# Designing a minibinder against the sulfurtransferase GlpE

A lone cysteine sits in a loop at this site on bacterial thiosulfate sulfurtransferase GlpE, among charged, polar and hydrophobic neighbors. A script edited a 70-residue helical minibinder against this target, and each candidate was compared with the incumbent, the best design so far. All structures and effects described here were predicted by a structural model and remain unverified by experiment.

Target sequence: MAPKHGERFVELCDSVRGQIRECTVADVHAKLEQGQEILLFDVREDHEWEKGHIPQSQHLGKGIIERDIEEKVPDPEAEVYLYCGGGYRSALAAENLQKMGYRNVISMDGGFRGWKEAGYAVET

Starting binder: SIEMLRRMIEMHGQMARELIEEKRELRKELEAAGQKDEEIKRRIEEIRRRIRMLARMIARLYRMLARAMQ

Folding the sequences together gives this model.
């Protein structure tokens, strides 16, 4: 069951979604199944990450990603995938990374909830 | 067959990518309408539902492919 989000938060996220790039959970899954190495960051909180996350993803929480992304991804042309629980927090993070000059940032719509709903593999 | 399963996966993946682009265009239209067009909002949610259905089908197809390749 998807969590109920407040209207103001939803409006904020929706206001940026037309201006960022999004992909499907199936897009990310296909890349992993094909053996591609991708830069995939989980922007959820520590306790969410610890309960389960996408295989081969790295944890970089929404609250610190703008501060720490340059150390982890120094090339602003690198293709970077972000996900959260449902694609809301990651959309906001994607907008901020674009403002910082990252030109190839993609938010995975549907998030970890969509990933689990599709029956894709989970790592703990 | 393995070839048929790979083609089905590609077809469903392409359908999902096309829906993502349609959703992006609708969100631009919704923003231009000041977030006040309920018909556009309903269309976006319908697209999200269809994308979720495709993701589940693709997962099933990959499981079938893995089994066929054993």
């Amino acid at each position: 069951m998807a969590p109920k989000h407040g209207e103001r938060f939803v409006e904020l996220c929706d206001s940026v979604r037309g201006q960022i790039r999004e992909c499907t959970v199936a897009d990310v899954h296909a890349k992993l199944e094909q053996g591609q190495e991708i830069l995939l960051f989980d922007v959820r909180e520590d306790h969410e990450w610890e309960k389960g996350h996408i295989p081969q993803s790295q944890h970089l929480g929404k609250g610190i990603i703008e501060r720490d992304i340059e150390e982890k991804v120094p090339d602003p042309e690198a293709e970077v995938y972000l996900y959260c629980g449902g694609g809301y927090r990651s959309a906001l993070a994607a907008e901020n990374l674009q403002k910082m000059g990252y030109r190839n940032v993609i938010s995975m719509d549907g998030g970890f909830r969509g990933w689990k709903e599709a029956g894709y593999a989970v790592e703990t | 067959s393995i070839e048929m399963l790979r083609r089905m996966i590609e077809m469903h993946g392409q359908m999902a990518r096309e829906l993502i682009e349609e959703k992006r265009e609708l969100r631009k239209e919704l923003e231009a309408a000041g977030q006040k067009d309920e018909e556009i909002k309903r269309r976006i949610e319908e697209i999200r539902r269809r994308i979720r259905m495709l993701a589940r089908m693709i997962a099933r197809l990959y499981r079938m492919l893995a089994r066929a390749m054993q």

The starting binder had no reliably modelled position on the target.

## 1. I20L and K23R

In this binder, I20L and K23R together boosted predicted binding. With both in the first helix, a defined pose emerged: L20 nestled against the target's E22, C23, T24 and D109, while R23 formed salt bridges with E22 and D109. Arginine's broad, positively charged tip plausibly suited two neighboring acids, although neither edit could be credited alone. Both were carried forward.

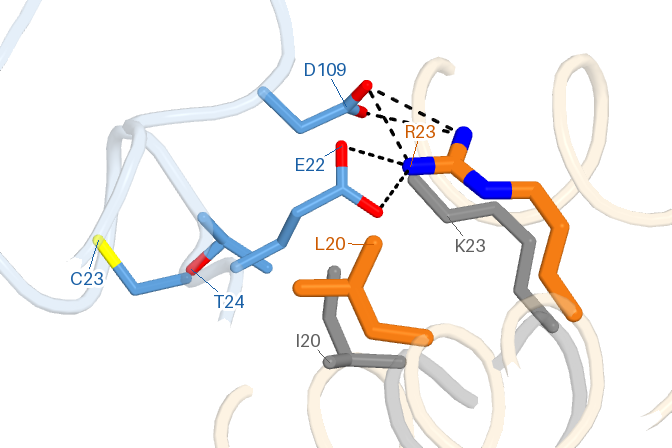
I20L and K23R beside the target's E22, C23, T24 and D109, with old side chains in gray, new ones in orange and target residues in blue. Dashes in these pictures mark polar contacts in a single prediction; the text goes by what most predictions agree on, which may be fewer bonds.

## 2. A55E

The predicted outcome of A55E for engagement of the target was a large improvement. In the second helix, alanine had only grazed the target's V25, A118 and Y120. Glutamate lay against T24 and V25 and hydrogen-bonded to the backbone of V25 and A26, while the binder's Y62 gained contact with the target's Y120. The longer side chain probably filled space that alanine left open. This candidate became the incumbent.

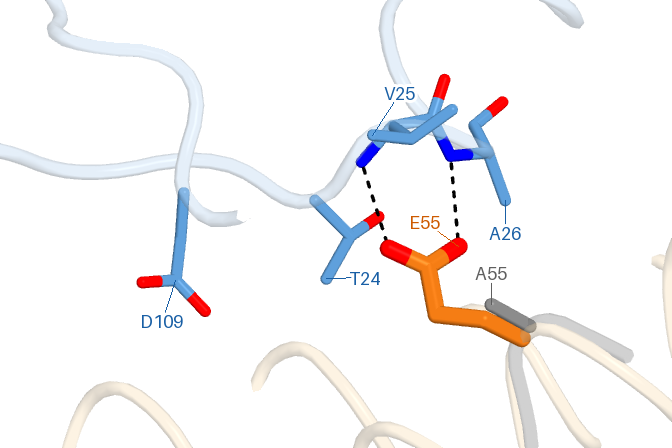
A55E with the target's T24, V25, A26 and D109.

## 3. E31Q and E55L

Adding E31Q and E55L made no real difference to expected binding. In the first helix, E31 had brushed the target's S15 and Q19, whereas Q31 hydrogen-bonded to Q19. L55 kept the contact with T24 but lost V25 and both backbone hydrogen bonds. The binder's R27 and A59 also lost packing on the target's D14 and Y120, respectively. Either gain and loss cancelled, or reaching T24 mattered more than those bonds. Neither edit was kept.

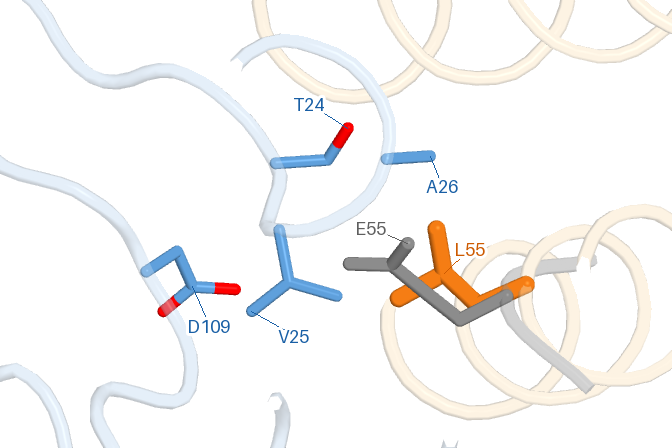
E55L with the target's T24, V25, A26 and D109.

## 4. A59G

A59G likely made the binder neither tighter nor looser than the incumbent. Removing this second-helix methyl group weakened packing on the target's A118 and Y120. New contacts may have compensated: the binder's R56 met the target's E117, and its R63 hydrogen-bonded to the backbone of A118. Alanine stayed.

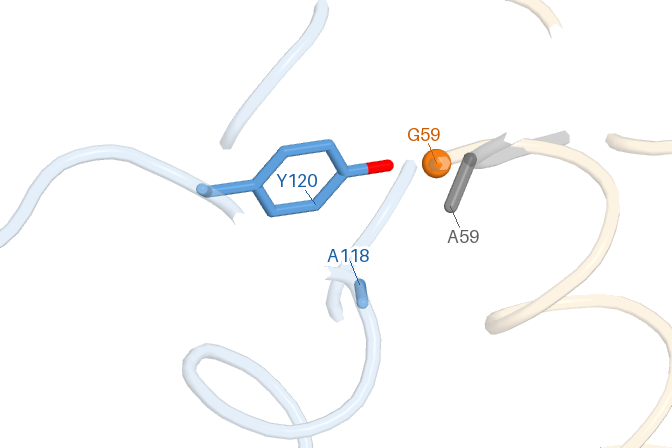
A59G with the target's A118 and Y120.

## 5. I51V

With I51V, computed binding came out about equal to the incumbent's. Both side chains only skimmed the target's T24 and D109 from the second helix, so trimming one carbon presumably cost little. The binder's R52 gained a salt bridge to the target's E117, without evident benefit. The edit was dropped.

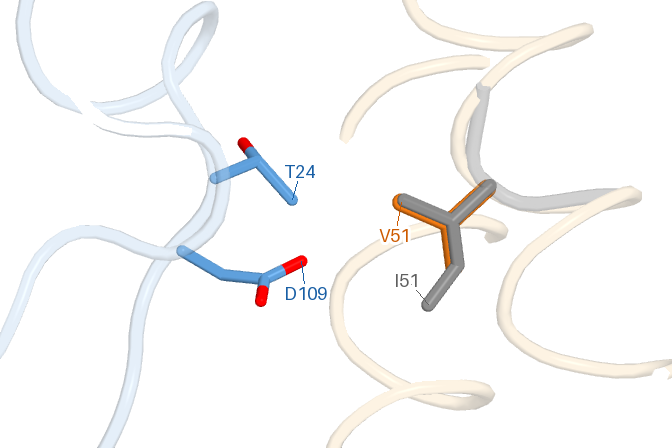
I51V with the target's T24 and D109.

## 6. R23H

Compared with the incumbent, the binder carrying R23H showed a large loss of predicted affinity. Arginine had bridged the target's E22 and D109, but histidine found no stable partner, and the binder adopted a different pose. Shorter and mostly uncharged, histidine probably could not hold the acidic pair. Arginine was retained.

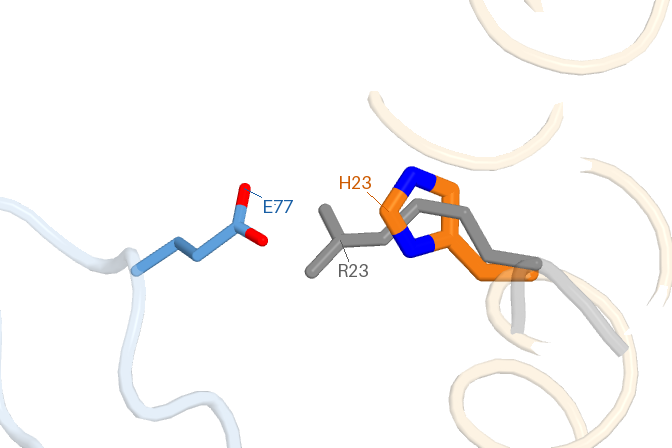
R23H and the target's E77, with the old binder superimposed on the new pose.

## 7. R23Y

In this binder, R23Y sharply reduced predicted binding. The salt bridges to the target's E22 and D109 disappeared, and tyrosine hydrogen-bonded to the target's E77 in an altered pose. Together with histidine, this suggested that a polar ring could not replace a long, positive side chain here. The incumbent stood.

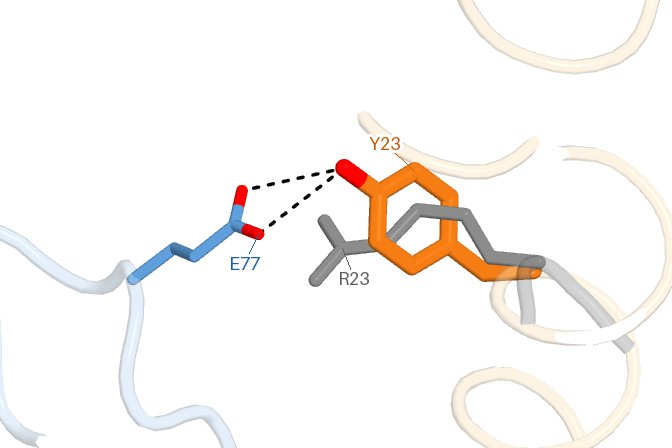
R23Y and the target's E77, with the old binder overlaid on the new pose.

## 8. A16V

The modelled outcome of A16V for target engagement was a large loss. In the first helix, valine pressed on the target's T24, which alanine had hardly reached. The binder's R17 lost packing on the target's D27, and its L20 lost packing on E22. New polar contacts from binder positions 27, 31 and 52 did not make up the deficit. Valine's branched side chain may have crowded a close-fitting spot and displaced its neighbors. Alanine remained.

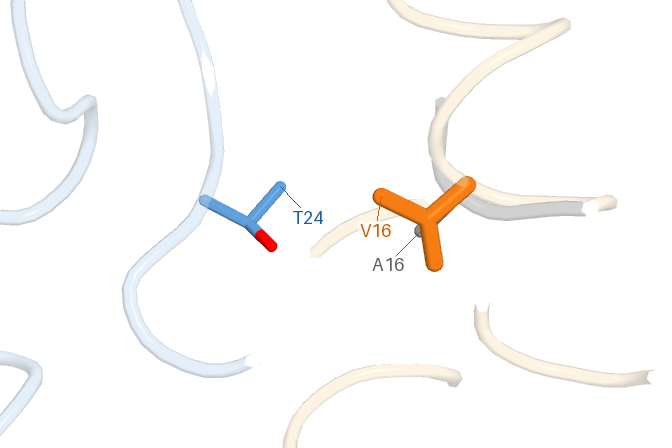
A16V with the target's T24.

## 9. E31G

Adding E31G left expected binding essentially unchanged. Glycine gave up glutamate's faint contacts with the target's S15 and Q19, while the binder's R52 paired with the target's E117. Position 31 appeared to contribute little, and the edit was not adopted.

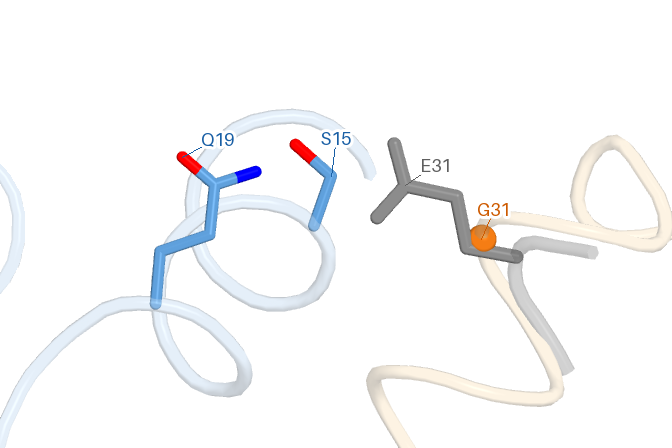
E31G with the target's S15 and Q19.

## 10. R24E and I58L

R24E with I58L likely made the binder far looser than the incumbent. In the first helix, R24 had rested on the target's G18 and hydrogen-bonded to the backbone of I20; E24 lay against R21 instead. In the second helix, L58 retained little of isoleucine's packing on the target's A26.

The pose shifted. The binder's R23 gained contacts, but its R17 lost the salt bridge and packing with the target's D27, and its L20 lost packing on E22. Glutamate cannot donate a hydrogen bond to a backbone carbonyl, which may have contributed, but the two edits were not separated. Both were discarded.

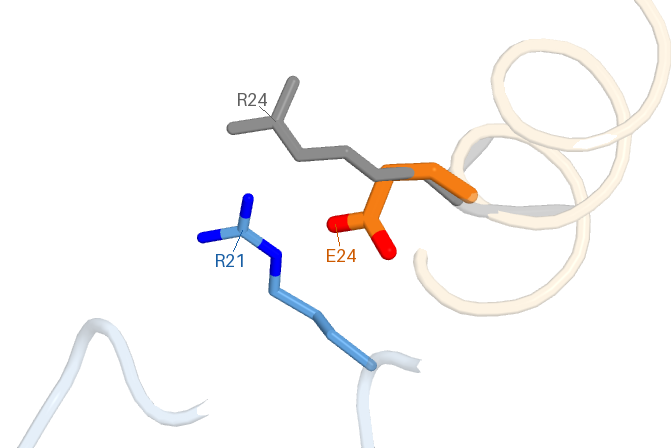
R24E and the target's R21, with the old binder superimposed on the new pose.

## 11. R27Y

With R27Y, predicted binding came out stronger than the incumbent's. This first-helix arginine had formed a salt bridge with the target's D14 but sat close to the target's positively charged R17. Tyrosine kept the packing on both without that like-charge pairing. The binder's R48 took over the bridge to D14, and its E31 settled against the target's S15. Relief of repulsion was a plausible explanation, though an incomplete one, since the binder's R23 now approached the target's R17. This candidate became the incumbent.

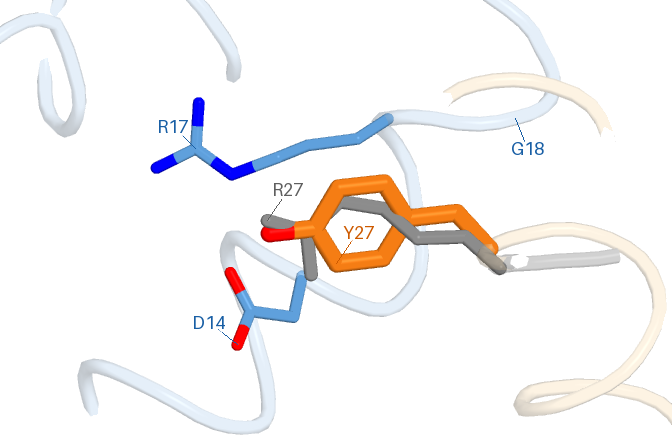
R27Y with the target's D14, R17 and G18.

## 12. Q35G

Relative to the incumbent, the binder carrying Q35G showed no appreciable change in predicted affinity. Glycine removed this loop residue's contact with the target's E11, but the binder's neighboring K36 formed a salt bridge there, perhaps as a substitute. Glutamine stayed.

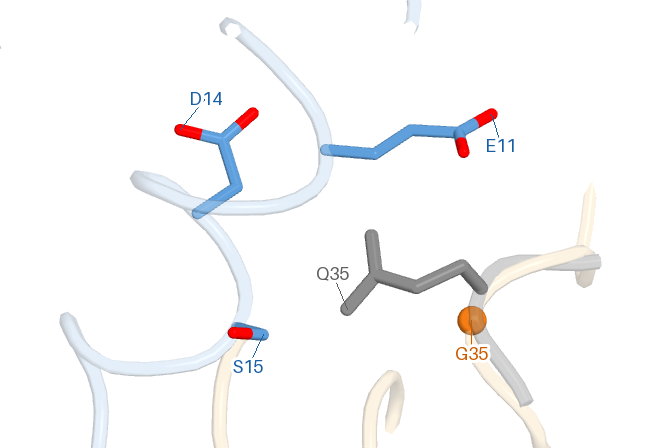
Q35G with the target's E11, D14 and S15.

## 13. E55Q

In this binder, E55Q did not appreciably alter modelled binding. Glutamine kept the packing on the target's T24 and the hydrogen bond to the backbone of A26, but lost the V25 contacts. The binder's Q35 also left the target's E11. Negative charge thus seemed dispensable at position 55, where glutamate, glutamine and leucine all reached T24. Glutamate was retained.

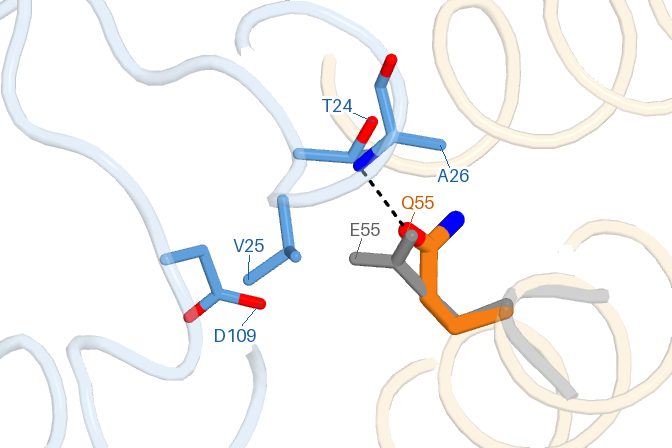
E55Q with the target's T24, V25, A26 and D109.

## 14. R24K

The computed outcome of R24K for target engagement was essentially no change. Lysine preserved the packing on the target's G18 and the hydrogen bond to the backbone of I20, losing only the bond to G18's backbone. Either long, positive hydrogen-bond donor apparently served. The incumbent stood.

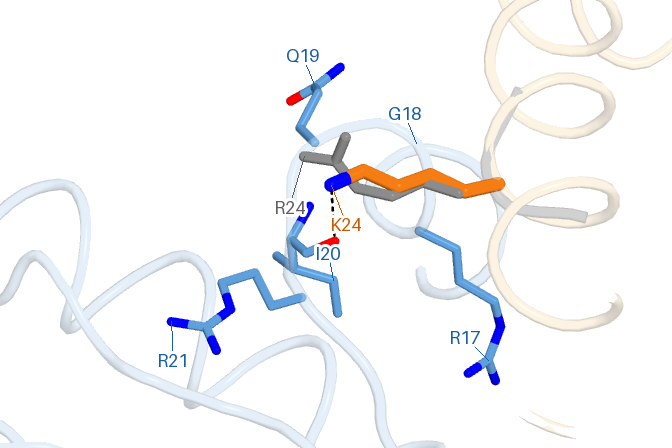
R24K with the target's R17, G18, Q19, I20 and R21.

## 15. Y27H and E31L

Adding Y27H and E31L made expected binding about the same. Histidine, like tyrosine, lay against the target's D14 and R17, and it added a hydrogen bond to D14's backbone. Leucine touched S15 as glutamate had, and the binder's Q35 hydrogen-bonded to the backbone of the target's E11. The result was consistent with a largely neutral ring sufficing at position 27, though the paired edit left that uncertain. Neither was kept.

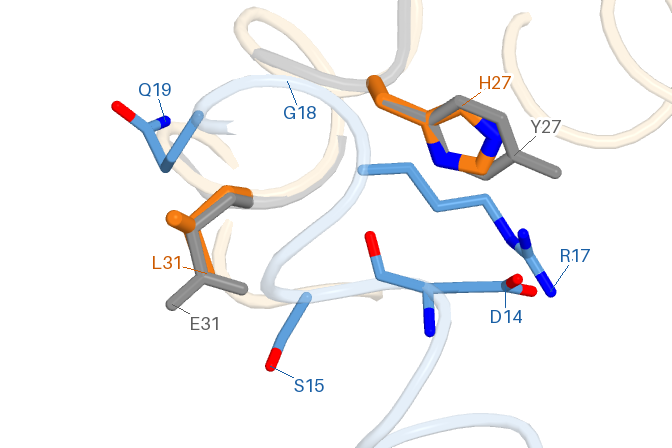
Y27H and E31L with the target's D14, S15, R17, G18 and Q19.

## 16. I51L

I51L likely left the binder neither tighter nor looser. Like isoleucine and valine, leucine made only glancing contact with the target's T24 and D109, suggesting that its exact shape mattered little. The edit was dropped.

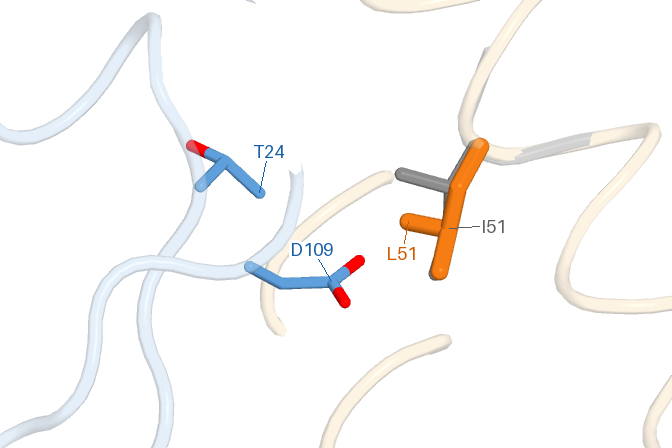
I51L with the target's T24 and D109.

## What the predictions favored

The best design was candidate 11, carrying I20L, K23R, A55E and R27Y. Its interface was confidently modelled, and its predicted binding was far stronger than the starting binder's.

Final binder: SIEMLRRMIEMHGQMARELLEERRELYKELEAAGQKDEEIKRRIEEIRRRIRMLERMIARLYRMLARAMQ

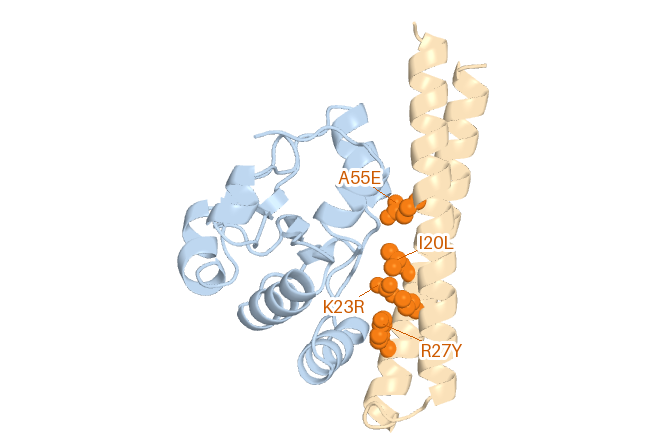
The final complex, with the target in pale blue, the binder in pale orange and side chains differing from the start as orange spheres.

On the binder's first helix, the predictions favored arginine at 23 for the target's E22 and D109, alongside leucine at 20 against C23 and T24. They also favored a small residue at 16, arginine or lysine at 24 for the backbone around the target's G18 and I20, and a neutral ring at 27 across the target's D14 and R17. The binder's R17, never edited, paired with the target's D27.

On the second helix, they favored a side chain at 55 long enough to reach the target's T24, with glutamate and glutamine both hydrogen-bonding to nearby backbone. The binder's I58 covered the target's A26, and its Y62 met H29 and Y120. Binder positions 31, 35, 51 and 59 tolerated the edits tried.

The predictions argued against histidine or tyrosine at binder position 23, valine at 16, and the combination of R24E and I58L, all of which disturbed the contacts with the target's E22.